User: The target is a glutamate ligase domain-containing protein from Blattabacterium cuenoti, and the binder is an 81-residue minibinder.

Target: MKDIKKAVEEYVPNNYRSQILIKNNKKIIIDCYNANPTSMIKALIFFNNIKGNKMVILGDMLELGSFSKKEHKKIIFFLEKSYIHMVFLIGSIFFNIDMKTSCKIKKFITKKKFIEWIKKNPIKKIDLILIKGSRKNALENLIYFL

Starting binder: MEEERKEFRKQLFEALKLLAEFFGNPELAKEIKKQFKKKFDKGDNEIKIRIKDGDKTHNVKISVEYKSEDEIKIVLDVFSN

Here is the predicted structure of the unmutated complex.
Amino acid sequence: MKDIKKAVEEYVPNNYRSQILIKNNKKIIIDCYNANPTSMIKALIFFNNIKGNKMVILGDMLELGSFSKKEHKKIIFFLEKSYIHMVFLIGSIFFNIDMKTSCKIKKFITKKKFIEWIKKNPIKKIDLILIKGSRKNALENLIYFL
Amino acid sequence: MEEERKEFRKQLFEALKLLAEFFGNPELAKEIKKQFKKKFDKGDNEIKIRIKDGDKTHNVKISVEYKSEDEIKIVLDVFSN
């Protein structure tokens, strides 16, 4: 029992982590702690109101059960009406949403497929980038391809 | 140059405000503004802030890593109890 008490006292997990990388006159916001409907829409509303040429990269919202399709459609609908210039949706849930989208929204079933695409299509004229997903989406390393 | 240093500090302050706003606690934004000139003008690369939110206490660590002349990483960590 002493090992359990000691582990609890030494293990104080973060309740939240976020990062900003300032690189080549771009700001990249890395908000990869969680990706539930509430946190996603709150972040997107705030991001939408920031001035400048904006891009988002979003991962699937997991563990939504029967609400998953509805909640993902809501996010896509918001993004279509937003001032966000480029949208990349990564994951099988977003990829399989049957919804007409404008050319500013691109879907990729996997992170690997997105990386292959971005290498052939370097991003230009973007000031601010939001990367948002859950810890399971593991989108943090995308910064190396931006 | 003086102009480049002013622009750099402006970019840093704006990034710190963005992190505070994404966290969503108004008191954090106030504390960052209060401490920014005091800490980062002296060359410190870390701020530790304690915020009371009702019965909760948020222990916030903001750290800045100057990776190169044109690359800065800013991390906000929150530990609540």
């Amino acid at each position: 029992m002493k090992d359990i008490k000691k582990a609890v006292e030494e293990y104080v997990p973060n309740n939240y982590r976020s990062q900003i990388l300032i690189k080549n006159n771009k700001k990249i916001i890395i908000d990869c702690y969680n990706a539930n409907p509430t946190s996603m829409i709150k972040a997107l509303i705030f991001f939408n109101n920031i001035k400048g040429n904006k891009m988002v990269i979003l991962g699937d919202m997991l563990e939504l059960g029967s609400f998953s399709k509805k909640e993902h459609k809501k996010i896509i609908f918001f993004l279509e009406k937003s001032y966000i210039h480029m949208v990349f949706l990564i994951g099988s849930i977003f990829f399989n949403i049957d919804m007409k989208t404008s050319c500013k929204i691109k879907k990729f079933i996997t992170k690997k497929k997105f990386i292959e695409w971005i290498k052939k299509n370097p991003i230009k004229k973007i000031d601010l980038i939001l990367i948002k997903g859950s810890r399971k989406n593991a989108l943090e390393n995308l910064i190396y391809f931006l | 140059m003086e102009e480049e240093r002013k622009e750099f500090r402006k970019q840093l302050f704006e990034a710190l405000k963005l992190l505070a706003e994404f966290f969503g606690n108004p008191e954090l934004a106030k504390e960052i503004k209060k401490q920014f000139k005091k800490k980062f003008d002296k060359g410190d690369n870390e701020i530790k802030i304690r915020i009371k939110d009702g019965d909760k206490t948020h222990n916030v660590k903001i750290s800045v890593e100057y990776k190169s002349e044109d690359e800065i990483k800013i991390v906000l960590d929150v530990f609540s109890n």

Where do they meet?

Model: The binder's third strand pairs, backbone to backbone, with a target strand spanning Asn15 to Lys23. Its first helix lies against target Tyr16, Ile20, Lys27 and Phe46. Every structure and outcome here comes from comparing computed predictions, not from measurement.

User: Is the binder mutation L19F deleterious to binding?

Model: Yes, it is predicted to be deleterious. Phenylalanine at this helix position touches target Ser18, Gln19 and Ile20, as leucine does. However, binder Leu18 trades target Phe46 for Ile29, and binder Phe79 leaves target Pro13, so the ring may disturb the fit. The starting binder remains the working design.

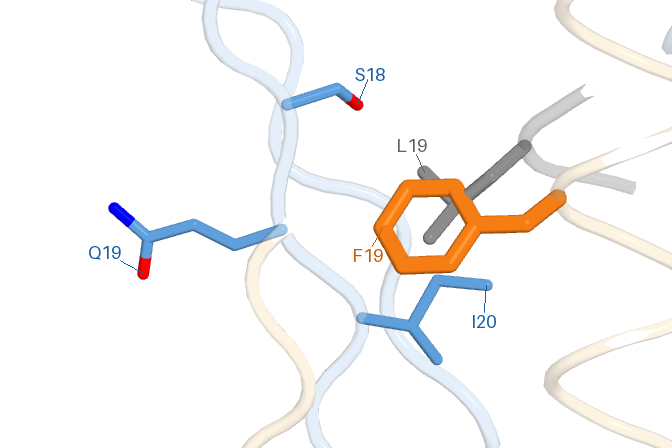
L19F beside target Ser18, Gln19 and Ile20, with the old side chain gray, the new one orange and target residues blue. In every panel, a dashed line is a polar contact in that particular model; the discussion ignores those that don't recur across predictions.

User: Could I74Y give the binder a tighter hold?

Model: No, the predicted hold is far looser. Binder Ile74 pairs with the backbone of target Ile20, whereas the variant cannot be placed reliably. Tyrosine may be too bulky for this strand position.

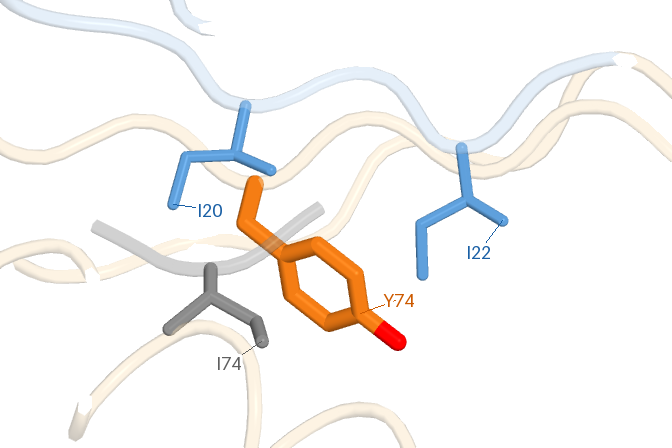
I74Y with target Ile20 and Ile22.

User: Does A15L+E21K+S80E improve affinity?

Model: No, predicted affinity drops sharply. Binder position 15 moves from target Ile20 to Ile22 and Lys27, position 21 still touches target Phe46, and position 80 loses its backbone hydrogen bond to target Asn15. The binder shifts, and its Glu14 loses a salt bridge to target Lys27. Crowding by leucine is plausible, but this trial isolates no mutation.

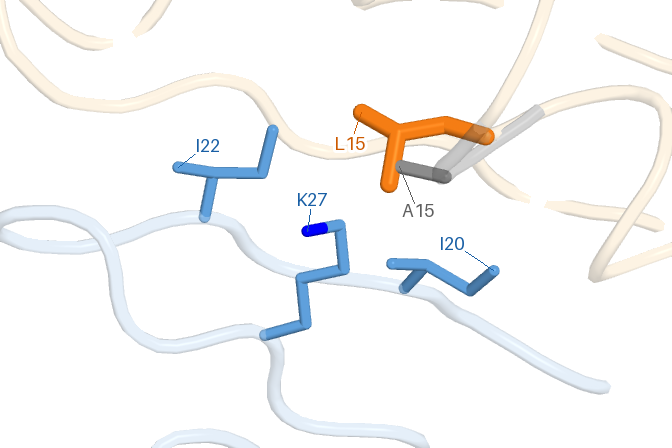
A15L with target Ile20, Ile22 and Lys27.

User: True or false: E21A+F23L+D77N strengthens binding.

Model: False; modelled binding gets weaker. The smaller helix residues still reach target Phe46 and Tyr16. On the strand, binder Asp77 has a salt bridge to target Arg17 and a hydrogen bond to target Asn14, while neutral asparagine merely rests against Arg17. Binder Glu14 also loses its bridge, so reduced charge pairing may contribute.

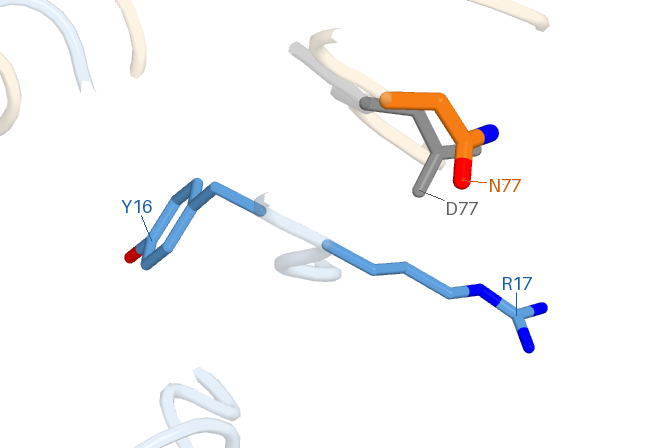
D77N with target Tyr16 and Arg17, the old binder overlaid on the new pose.

User: Is binding enhanced by L76D+V78S+S80Q?

Model: No, it is predicted to be greatly diminished. The original strand residues make backbone bonds to target Asn15, Tyr16 and Ser18, and the variant has no dependable placement. Replacing two hydrophobic side chains beside target Tyr16 with polar ones may undermine the pairing.

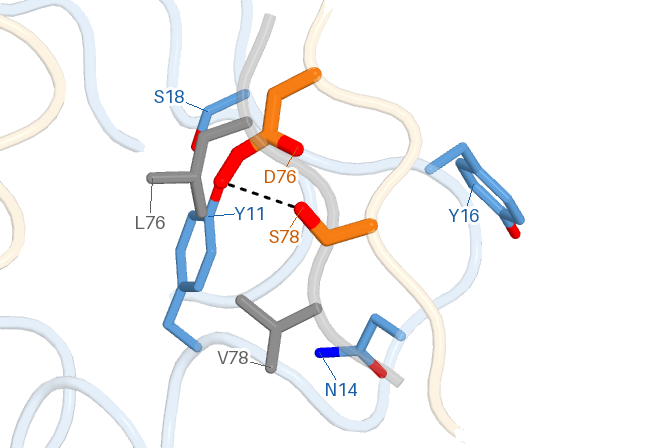
L76D+V78S with target Tyr11, Asn14, Tyr16 and Ser18.

User: Is the binder worse after L19A+I74Y+S80D than the working design?

Model: Yes, it is expected to bind far worse. The original residues contact target Asn15 and Ser18 through Ile20, but no trustworthy arrangement emerges for the variant. I74Y does this alone, so it may suffice here.

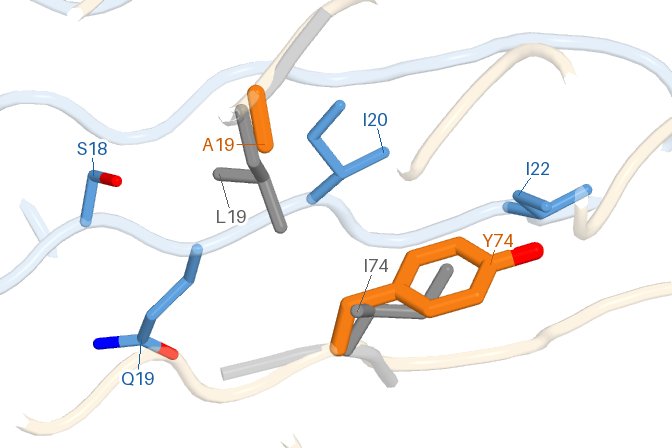
L19A+I74Y overlaid on the earlier pose, with target Ser18, Gln19, Ile20 and Ile22.

User: Is L19Q deleterious?

Model: No, it is neutral in the prediction. Glutamine keeps leucine's contact with target Ser18 and Ile20 and adds hydrogen bonds to target Tyr16 and Ser18. Binder Ile72 and Leu76 lose packing, which may offset those gains. The working design is unchanged.

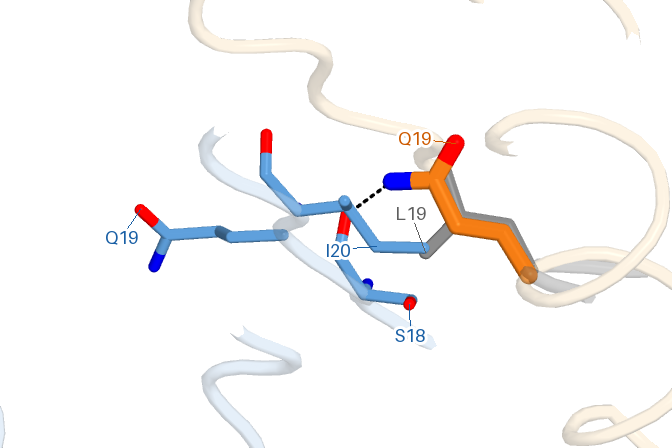
L19Q with target Ser18, Gln19 and Ile20.

User: Could F22Q tighten the hold?

Model: Yes, the computed hold is tighter. In the helix, binder Phe22 lies against target Ile29, Ala43, Phe46 and Leu130. Glutamine keeps only Phe46 among these but hydrogen-bonds to target Ser18 and Asp31, suggesting that an amide satisfies polar groups bordering this hydrophobic patch. F22Q joins the working design.

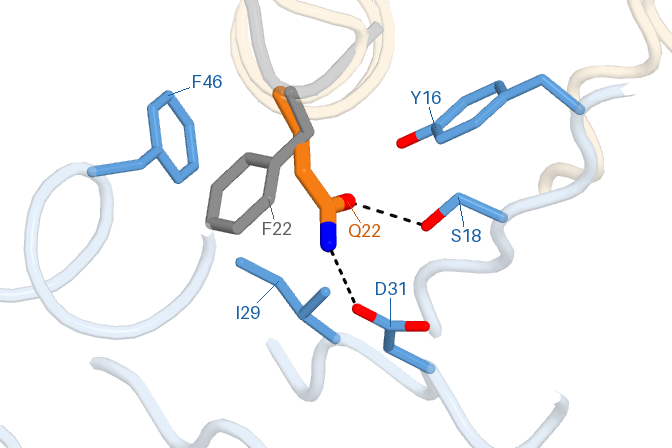
F22Q with target Tyr16, Ser18, Ile29, Asp31 and Phe46, the old binder overlaid on the new pose.

User: Tell me whether Q11W improves affinity.

Model: No, predicted affinity drops. Binder Gln11, in the helix, only grazes target Ile22 and Lys27. Tryptophan presses against both, plus target Ile20, Ile29, Ile50 and Leu128. Yet the binder shifts, and its Leu18 leaves target Ile20 and Ile50, so the ring seems to displace useful packing.

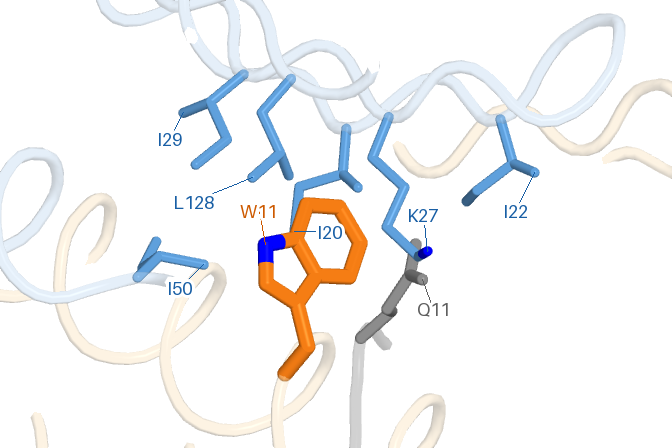
Q11W with target Ile20, Ile22, Lys27, Ile29, Ile50 and Leu128, the old binder overlaid on the new pose.

User: True or false: Q11M+N25Y+K56I strengthens binding.

Model: False; predicted binding weakens. Binder Met11 settles against target Ile22 and Asn25. The binder's own position 25, in a loop, has no lasting contact either way, and position 56, on its second strand, loses a faint touch with target Val12. These contacts do not explain the decline.

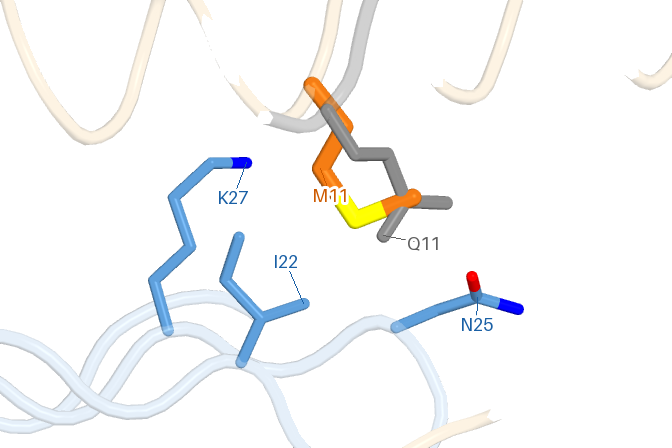
Q11M with target Ile22, Asn25 and Lys27.

User: Is binding enhanced by V78W?

Model: No, modelled binding is diminished. Tryptophan keeps valine's backbone pairing and packing with target Tyr16. However, binder Leu18 loses target Ile20 and binder Glu21 loses target Phe46, so extra bulk on the strand may nudge the helix.

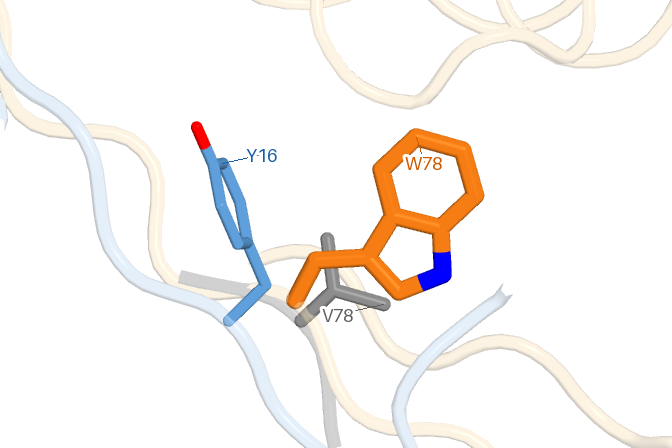
V78W with target Tyr16.

User: Is the binder worse after F79T?

Model: No, it is predicted to bind about the same. Binder Phe79 rests on target Asn15, while threonine just brushes target Asn14 and Asn15. The ring near the strand's end appears dispensable, though the mutation is not kept.

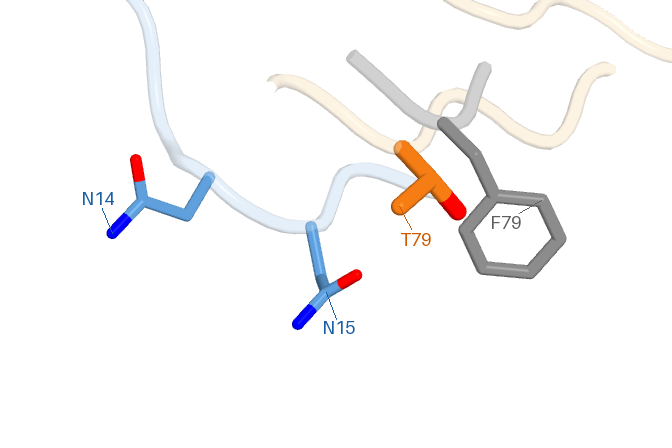
F79T with target Asn14 and Asn15.

User: Is L76M deleterious?

Model: No, it is predicted to be advantageous. In the working design, binder Leu76 pairs with the backbone of target Ser18 but no longer packs against target Tyr16. Methionine keeps the pairing and regains that ring, perhaps through its longer, flexible side chain. Despite some contacts lost elsewhere, L76M is carried forward.

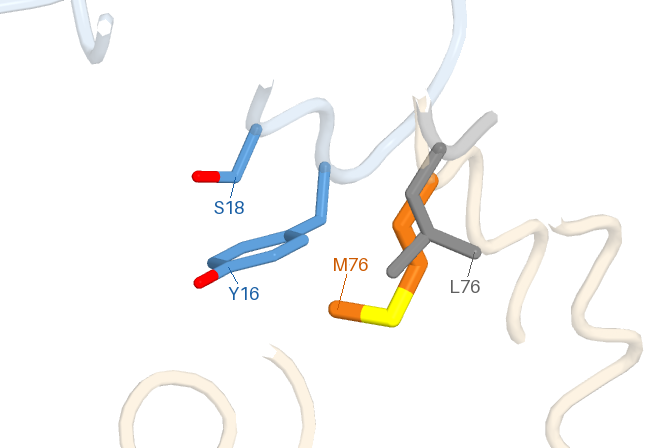
L76M with target Tyr16 and Ser18.

User: Could E14I+L19M+F23L give a tighter hold?

Model: No, the expected hold is looser. Along the helix, binder Ile14 touches target Lys27 but cannot form glutamate's salt bridge. Binder Met19 adds target Gln19, binder Leu23 keeps target Tyr16, and binder Leu18 loses target Ile20. The missing bridge may matter, but these mutations are not separated here.

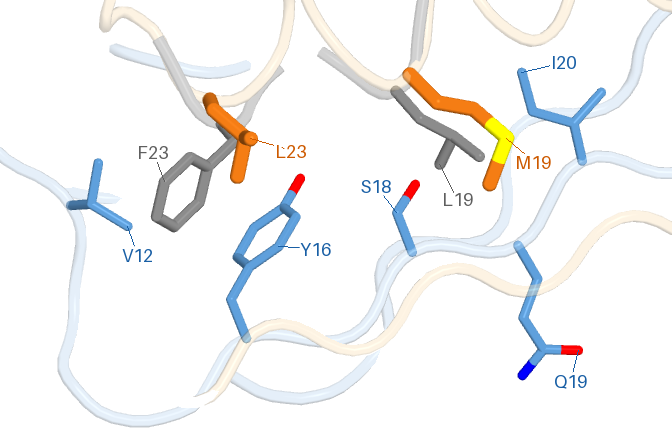
L19M+F23L with target Val12, Tyr16, Ser18, Gln19 and Ile20, the old binder overlaid on the new pose.

User: Does L12I+K73L+V75T improve affinity?

Model: Yes, predicted affinity improves. Binder helix position 12 only skims target Ile22 either way. On the strand, binder Leu73 lies against target Gln19 and Leu21, which lysine hardly reaches. Binder Thr75 keeps valine's contacts with target Arg17 and Gln19 and adds a hydrogen bond to the latter, while binder Glu71 gains a salt bridge to target Lys23. Any of these gains may help, and all three mutations enter the working design.

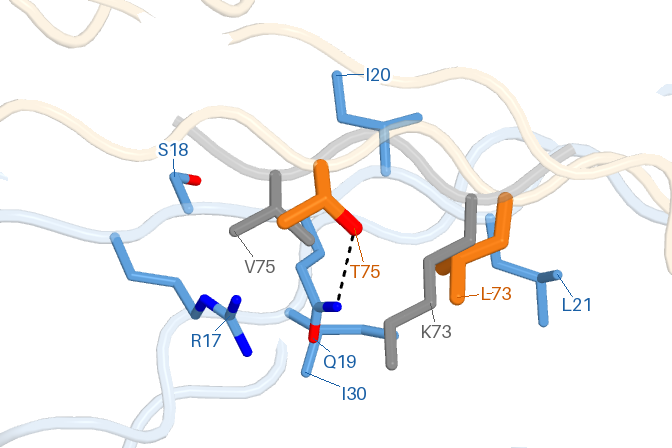
K73L+V75T with target Arg17, Ser18, Gln19, Ile20, Leu21 and Ile30.

User: True or false: E14K strengthens binding.

Model: False; computed binding is essentially unchanged. The salt bridge to target Lys27 gives way to a glancing contact, while binder Ala15, Leu19 and Asp77 gain packing. The bridge thus seems replaceable, which weakens it as an explanation for earlier declines. E14K is not kept.

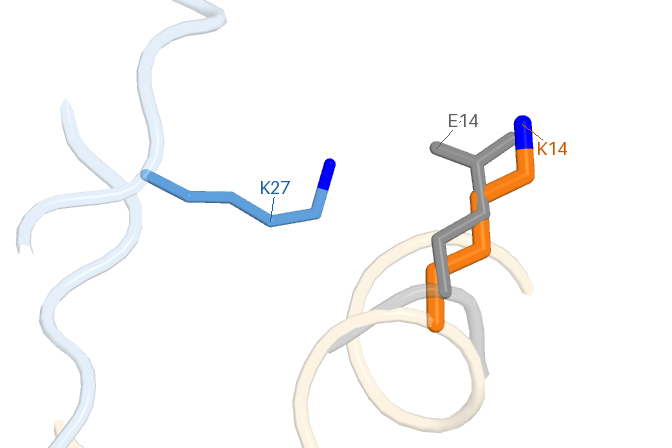
E14K with target Lys27.

User: Which design is best overall?

Model: The one carrying L12I+F22Q+K73L+V75T+L76M, which is predicted to bind far better than the start and has a confidently modelled interface.

Final binder: MEEERKEFRKQIFEALKLLAEQFGNPELAKEIKKQFKKKFDKGDNEIKIRIKDGDKTHNVKISVEYKSEDEILITMDVFSN

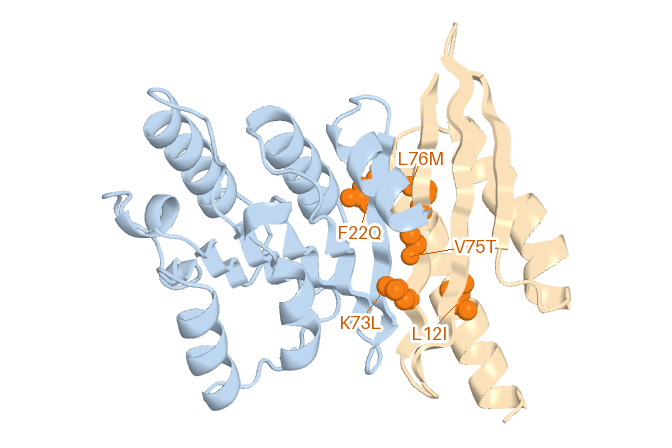
The final complex, with the target pale blue, the binder pale orange and side chains that differ from the start as orange spheres.

User: What does this target want from a binder?

Model: The predictions favor a strand that pairs with the target's backbone through binder positions 72, 74, 76 and 78. Moderately sized hydrophobic residues suit these positions, including methionine at 76 against target Tyr16. Between them, the favored design has leucine at 73 and threonine at 75 beside target Gln19, flanked by acidic residues at 71 and 77 facing target Lys23 and Arg17.

On the helix, they favor glutamine at 22 for target Ser18 and Asp31, with binder Ala15, Leu18 and Leu19 covering target Ile20. Binder positions 14 and 79 tolerate lysine and threonine, respectively. The predictions argue against large aromatic residues at binder positions 11, 19, 74 and 78 and, less certainly, against making 76 and 78 polar together.